# Side-chain changes in a minibinder designed against precorrin-8X methylmutase

The target was bacterial precorrin-8X methylmutase, an enzyme of vitamin B12 biosynthesis. The site comprised several helices and neighbouring loops, with a mixture of hydrophobic, polar and charged side chains.

Target sequence: MKPQAIEDLSFSIIDAEAPAHDYDPATWSIIRRMIHSTADFDYASCVVVSPTAVTAGIQALQQGCTIITDTEMARMGIRKAPLKAFNSQVICRIQDPEVARIAEEKGITRAKAAVDQVADAYGTDIFVIGNAPTALLRIVELTAQGKLNPALVVGLPVGFVNAAESKAALRQTAIPHITNIGRKGGSPVAASVINALILLALGSTPHSGEMP

Starting binder sequence: MTPAEEKARRRRLGALTLKELEAQREHGMEILVHTEAMDAIDAGIGGDDEEGIDMDEMRRIAEAAIDQEAALFLD

The predicted pose of the binder on its target:
């Protein structure tokens, strides 16, 4: 089966089986792709989208931005070919030897050190967190200090330790964000949010009345 | 609860998270490989399907990324 046909079939099933909801079409296209990436309908009810997040994400992509991921898995899960159309890119610093050196020197996680490394150069760009609560909390901290001003944070760390708490901290900020409540998350679902925004940005106007 | 008991509890919870993600490993692999295939098709490799795409190499790259992330959970 062709790659696009697999997606079309999956979305058809999800649309038919989804619980009743009142999401606008742009938001549903994001949540539907999150459900597709996880095979988990809980995302129909646990996702939190801040009021400006969808518009902010689309505008950042269309203007040319860098998307910073906390894991290589999330970076690999983000479509790279359509980003070229926007002069946008996706990077992940988790394997950078300089990040490992900084993490060792400061006694912090590599994920947190990667945020510190990129803060000056990419402070107004998009951050995508699919694993590390420490990276998400560092983004919140640096934003409160005026050292970051992200266009969007996709905050979907997964697990029993600090994942839910870090997302709660993000939800209390003015940062444009897409996150969830609870322990679910991960690199595939975090990447899926960006892939949905890419499609919206390719086919949308700033005011998305009749968008697909 | 003592500090040692709390540390042991946190390690058990980290291991449970990894176990749950491992149960979803095959689906995560398929998502990553699908993403790479779509990018290759957009670049003109294999026309509008998977023919001419090195799927074994894409699977190897996806496995390396998944294994690296799993190792980070055990820190």
């Amino acid at each position: 089966m062709k790659p696009q046909a697999i997606e079309d079939l999956s979305f058809s099933i999800i649309d038919a089986e989804a619980p009743a909801h009142d999401y606008d079409p742009a938001t549903w296209s994001i949540i539907r792709r999150m459900i597709h990436s996880t095979a988990d309908f809980d995302y129909a009810s646990c996702v939190v989208v801040s009021p400006t997040a969808v518009t902010a994400g689309i505008q950042a992509l269309q203007q040319g931005c860098t998307i910073i991921t906390d894991t290589e898995m999330a970076r690999m899960g983000i479509r790279k070919a359509p980003l070229k159309a926007f002069n946008s890119q996706v990077i992940c610093r988790i394997q950078d030897p300089e990040v490992a050196r900084i993490a060792e020197e400061k006694g912090i996680t590599r994920a947190k050190a990667a945020v510190d490394q990129v803060a000056d150069a990419y402070g107004t760009d998009i951050f995508v967190i699919g694993n590390a609560p420490t990276a998400l909390l560092r983004i919140v901290e640096l934003t409160a200090q005026g050292k970051l001003n992200p266009a969007l944070v996709v905050g979907l760390p997964v697990g029993f330790v600090n994942a839910a708490e870090s997302k709660a901290a993000l939800r209390q900020t003015a940062i444009p964000h897409i996150t969830n409540i609870g322990r679910k998350g991960g690199s595939p679902v975090a990447a899926s949010v960006i892939n949905a925004l890419i499609l919206l940005a390719l086919g949308s106007t700033p005011h998305s009345g009749e968008m697909p | 609860m003592t500090p040692a008991e709390e540390k042991a509890r946190r390690r058990r919870l980290g291991a449970l998270t990894l176990k749950e993600l491992e149960a979803q490993r095959e689906h995560g692999m398929e998502i990553l490989v699908h993403t790479e295939a779509m990018d290759a098709i957009d670049a003109g490799i294999g026309g509008d399907d998977e023919e001419g795409i090195d799927m074994d190499e894409m699977r190897r790259i996806a496995e390396a990324a998944i294994d690296q992330e799993a190792a980070l959970f055990l820190d």

The 75-residue binder met this site with two helices and a loop. All structures and outcomes described here were model predictions, and none was tested by experiment. Each trial was built on, and compared with, the best design up to that point, called the reference.

## The second helix and outlying contacts

Trial 1 put leucine in place of Glu69 in the binder's second helix. The glutamate had lain against target Thr71, Met73 and Asn131 and hydrogen-bonded to Asn131 and Ser187. The mutant's predicted binding was diminished, and the starting design remained the reference. The model could not place the variant reliably. Leucine's side chain cannot form hydrogen bonds, which suggested that this position needed a polar group.

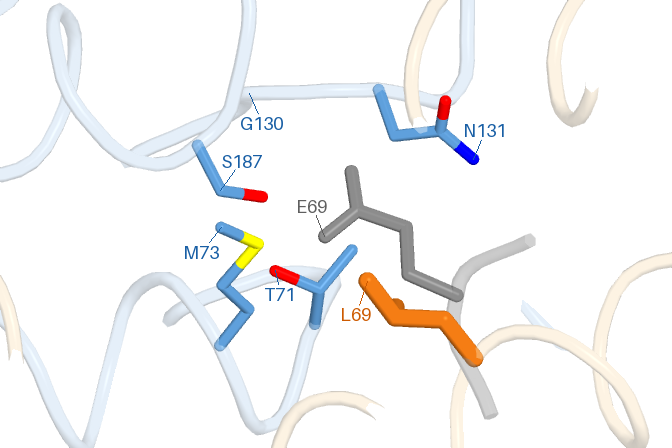
Leucine in place of binder Glu69, with the old side chain gray, the new one orange, and target residues including Thr71, Met73, Asn131 and Ser187 blue. These views use one predicted model apiece and draw its polar contacts as dashes; a bond that most other predictions lack is treated as absent in the text.

Trial 2 put proline in place of both Leu16 and Leu72, which had touched target Phe160 and Ile94, respectively. Introducing the pair was predicted to lower binding, and neither change was kept. No dependable bound arrangement emerged. Proline lacks the backbone amide hydrogen that a helix uses, so either binder helix, or both, may have been distorted.

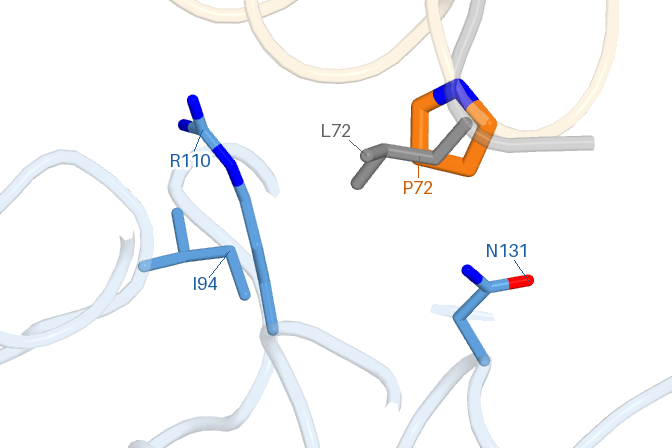
Proline in place of binder Leu72, with target Ile94, Arg110 and Asn131.

Trial 3 put aspartate in place of Glu50, a binder loop residue that had rested on target Pro3. With this change, the modelled association seemed to hold, and the reference stayed as it was. The shorter side chain only grazed Pro3, so that contact probably contributed little.

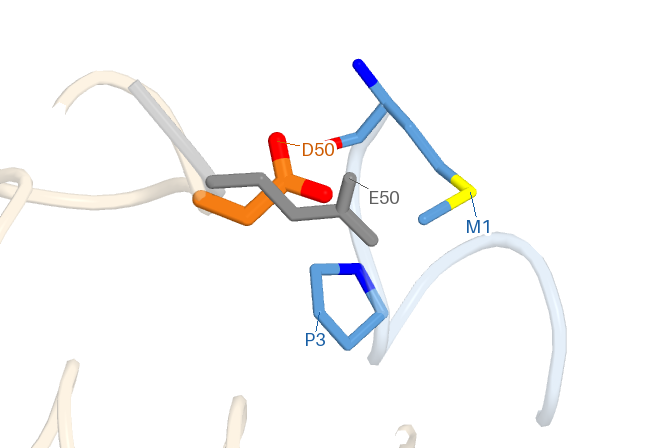
Aspartate in place of binder Glu50, with target Met1 and Pro3.

Trial 4 combined methionine in place of Gln68 with glycine in place of Glu69. The glutamine had touched target Gln95, and the glutamate had hydrogen-bonded to target Asn131 and Ser187. Per the model, the pair probably impaired recognition severely, and it was dropped. The variant's position on the target was uncertain. Glycine removed a polar side chain and may have loosened the helix, although its effect could not be separated from that of the methionine.

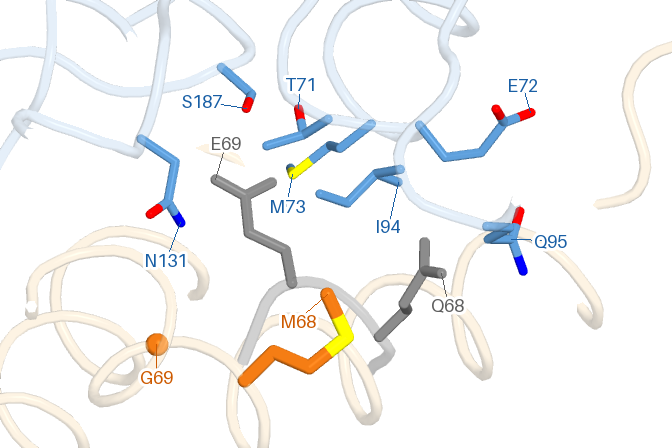
Methionine and glycine in place of binder Gln68 and Glu69, overlaid on the earlier pose, with target Met73, Gln95, Asn131 and Ser187.

## The basic patch and the centre of the site

Trial 5 put glutamine in place of Asp42, which had formed a salt bridge from the binder's first helix to target Arg79 and touched target Ala81. Predicted binding of this mutant was greatly diminished, and the reference stood. No trustworthy complex was obtained. Glutamine is polar but neutral, so loss of the charge pair was a likely cause.

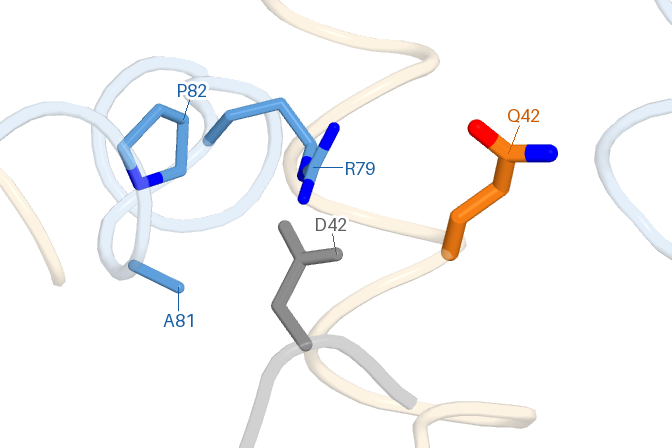
Glutamine in place of binder Asp42, overlaid on the earlier pose, with target Arg79, Ala81 and Pro82.

Trial 6 put methionine in place of Glu36, which had lain against target Met76 and formed a salt bridge with target Lys80. Introducing it was predicted to raise binding, and the variant became the reference. The methionine kept the Met76 contact without the salt bridge. Elsewhere, binder Gln68 gained a hydrogen bond to target Gln95, while binder Thr35 lost one to the backbone of target Gly77. A nonpolar neighbour may have suited target Met76, but these mixed shifts did not clearly explain the gain.

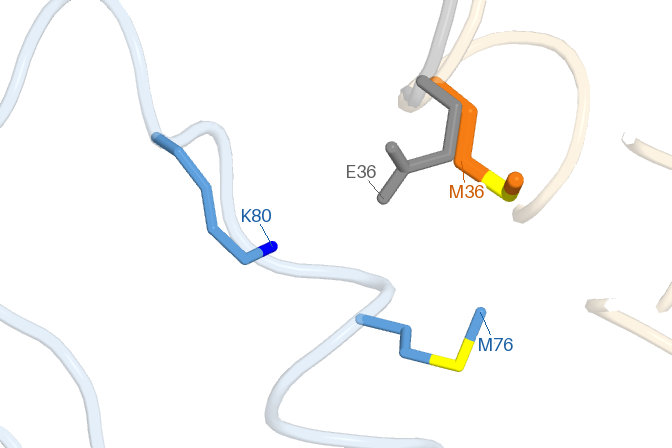
Methionine in place of binder Glu36, with target Met76 and Lys80.

Trial 7 combined serine in place of Gly28 with methionine in place of Gln68. The glycine had scarcely reached target Met73 and Pro188, and the glutamine had hydrogen-bonded to target Gln95. With both changes, the modelled association seemed to deteriorate, and neither was retained. The serine settled against Pro188, but the methionine only brushed Gln95, and binder Leu13 and Leu16 lost contact with target Phe160. The lost hydrogen bond and packing may have mattered, though neither change was tested alone.

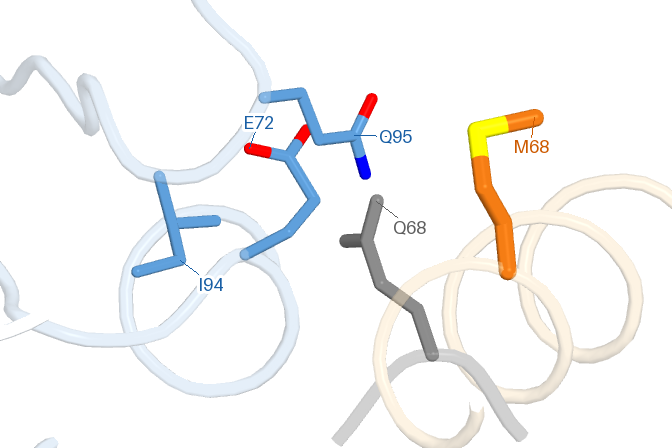
Methionine in place of binder Gln68, with target Glu72, Ile94 and Gln95.

Trial 8 put histidine in place of Gly28, again at the marginal contact with target Met73 and Pro188. Per the model, this probably enhanced recognition, and it was carried forward alongside binder Met36. The histidine lay against both target residues, plausibly filling space that glycine had left empty. Binder Glu20 also gained a salt bridge to target Arg183, although some contacts lapsed, including that of binder Met36 with target Met76.

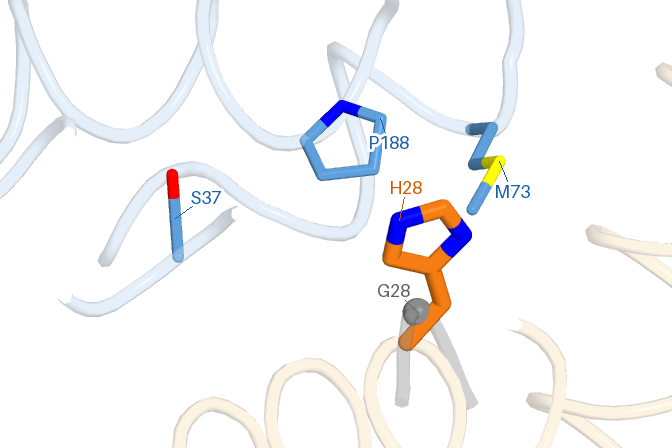
Histidine in place of binder Gly28, with target Ser37, Met73 and Pro188.

Trial 9 put glycine in place of Asp39. The aspartate had formed a salt bridge with target Arg79 and hydrogen bonds to the backbone of target Lys80 and Ala81, while packing against all three. The mutant showed sharply diminished binding in the prediction and was set aside. Glycine retained only a faint contact with Ala81, and the bridge from binder Glu20 to target Arg183 disappeared. The carboxylate had probably anchored this part of the helix, which glycine may also have made more flexible.

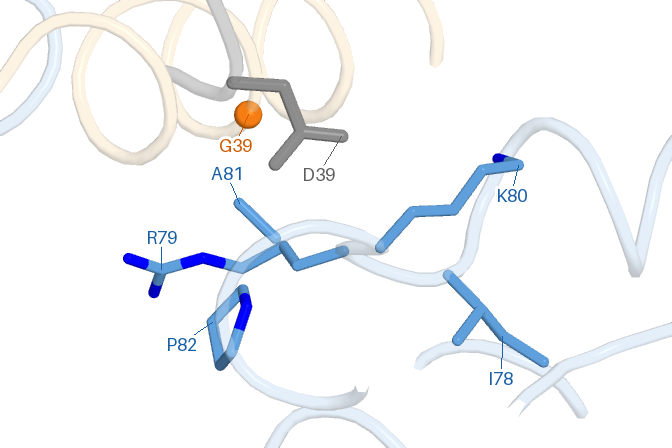
Glycine in place of binder Asp39, with target Arg79, Lys80 and Ala81.

## The target's N-terminal helix

Trial 10 put methionine in place of His34, which had touched target Pro3 and Glu7 and hydrogen-bonded to the Pro3 backbone. Introducing it was expected to leave binding intact, and the reference was unchanged. The methionine rested on target Pro3 and Ile6, so nonpolar contact may have offset the lost hydrogen bond.

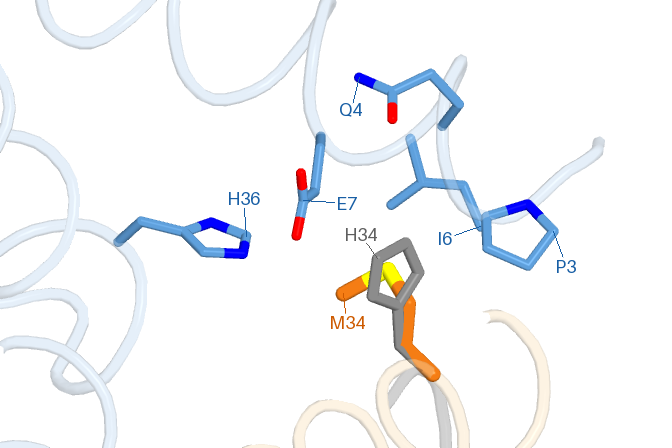
Methionine in place of binder His34, with target Pro3, Ile6 and Glu7.

Trial 11 put lysine in place of Met38, which had contacted target Pro3 and Arg79. With lysine, the computed association seemed to hold, and the change was not adopted. The new side chain still touched Arg79, hydrogen-bonded to target Gln4 and formed a salt bridge with target Glu7. These interactions may only have repaid the lost Pro3 contact and the cost of drawing a charge out of water.

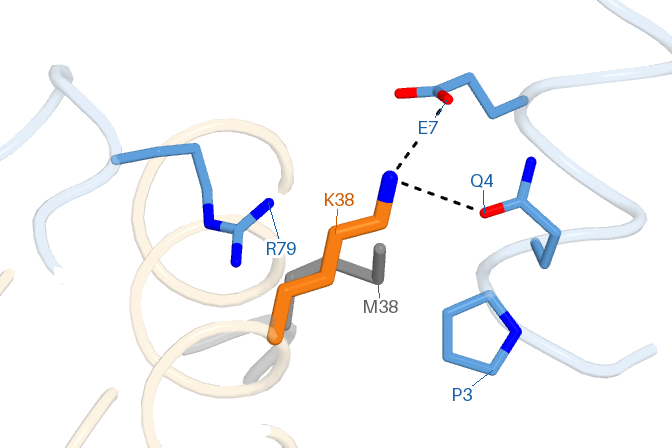
Lysine in place of binder Met38, with target Pro3, Gln4, Glu7 and Arg79.

## The surface around target Met73

Trial 12 combined phenylalanine in place of Leu21 with asparagine in place of Glu69. In the reference, the leucine had no consistent target contact, while the glutamate touched target Thr71 and Met73 and hydrogen-bonded to Thr71 and Ser187. The model indicated that the pair probably enhanced recognition, and both changes entered the reference. Both new side chains met Met73, and the asparagine kept the Ser187 hydrogen bond. Added aromatic packing with a retained polar contact could account for the gain, but neither change could be credited alone.

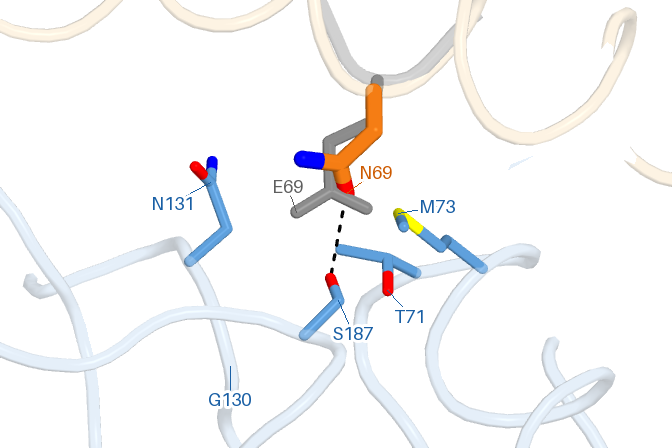
Asparagine in place of binder Glu69, with target Thr71, Met73, Asn131 and Ser187.

Trial 13 combined aspartate in place of Met38 with phenylalanine in place of Ala65. The methionine had touched target Pro3 and Arg79, and the alanine had sat against target Met73 and Met76. Predicted binding of the double mutant was greatly diminished, and it was discarded. The model found no reliable placement. The ring may have been too bulky for the alanine's space, or the aspartate may have been repelled by target Glu7.

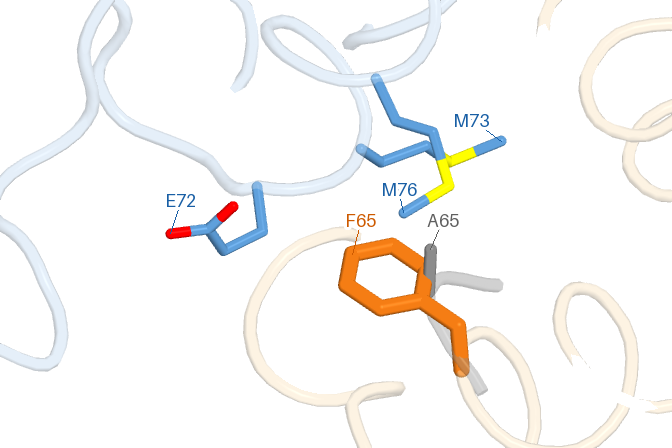
Phenylalanine in place of binder Ala65, overlaid on the earlier pose, with target Glu72, Met73 and Met76.

## Target Arg79 and the rim of the interface

Trial 14 put glutamate in place of Thr35, which had lain against target Gly77 and Arg79. Introducing it left predicted binding about the same, and the reference kept threonine. The glutamate formed a salt bridge with Arg79 and a hydrogen bond to target Asn195. However, it approached the like charge of target Glu7, and binder Asp39 lost its own bridge to Arg79, so gains and losses apparently cancelled.

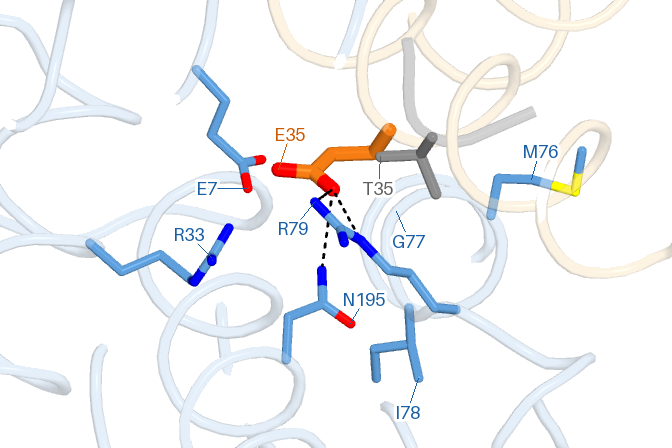
Glutamate in place of binder Thr35, with target Glu7, Gly77, Arg79 and Asn195.

Trial 15 put methionine in place of Glu50, which by then only skimmed target Pro3. With methionine, the modelled association seemed to hold, and the reference stood. The side chain made fuller contact with Pro3, but, as with aspartate earlier, this loop position appeared to matter little.

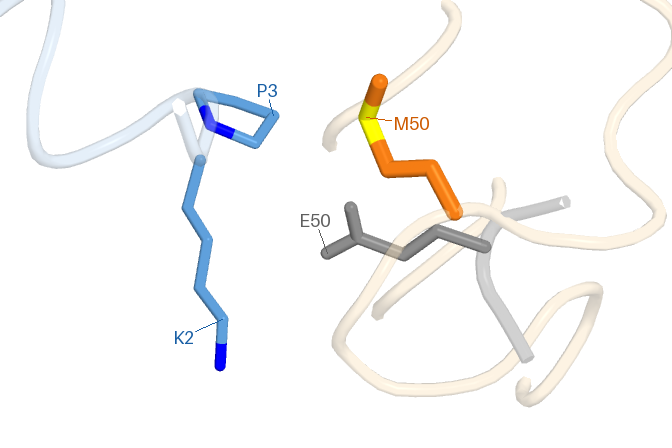
Methionine in place of binder Glu50, with target Lys2 and Pro3.

Trial 16 put valine in place of Ile61, a second-helix residue in light contact with target Met76. Per the model, this probably left recognition intact, and it was not carried forward. Valine nestled against Met76, suggesting that either branched hydrophobic side chain was adequate.

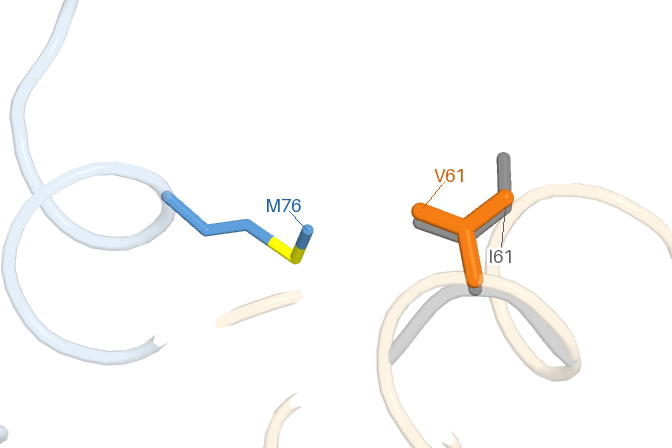
Valine in place of binder Ile61, with target Met76.

## The interface as a whole

The best design was that of trial 12, with phenylalanine in place of Leu21, histidine in place of Gly28, methionine in place of Glu36 and asparagine in place of Glu69. It was predicted to bind far better than the starting design, and its interface was modelled with confidence.

Final binder sequence: MTPAEEKARRRRLGALTLKEFEAQREHHMEILVHTMAMDAIDAGIGGDDEEGIDMDEMRRIAEAAIDQNAALFLD

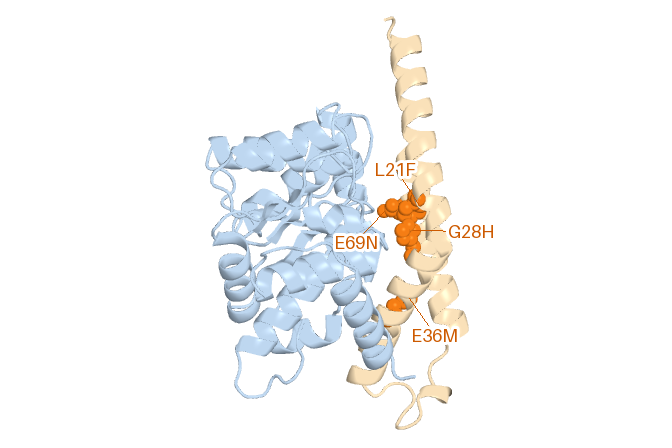
The whole final complex, with the target pale blue, the binder pale orange and the side chains that differ from the start as orange spheres.

The predictions favoured aspartates at binder positions 39 and 42, facing target Arg79 and the adjoining backbone, since replacing either alone was very costly. Position 69 appeared to need a hydrogen-bonding side chain near target Ser187, though not necessarily a charged one. Around target Met73 and Met76, the favoured arrangement included binder His28, Phe21 (tested only with Asn69) and a small Ala65, and methionine was preferred to glutamate at position 36. Binder Leu13 and Leu16 covered target Phe160, and binder Gln68 hydrogen-bonded to target Gln95, although their individual contributions were not isolated.

Binder positions 34, 35, 38, 50 and 61 tolerated the single changes tried, without clear benefit. The predictions argued against removing either key aspartate or making position 69 nonpolar. On the weaker evidence of paired changes, they also disfavoured proline within the helices, methionine at position 68, and an acid at position 38 together with a bulky ring at position 65.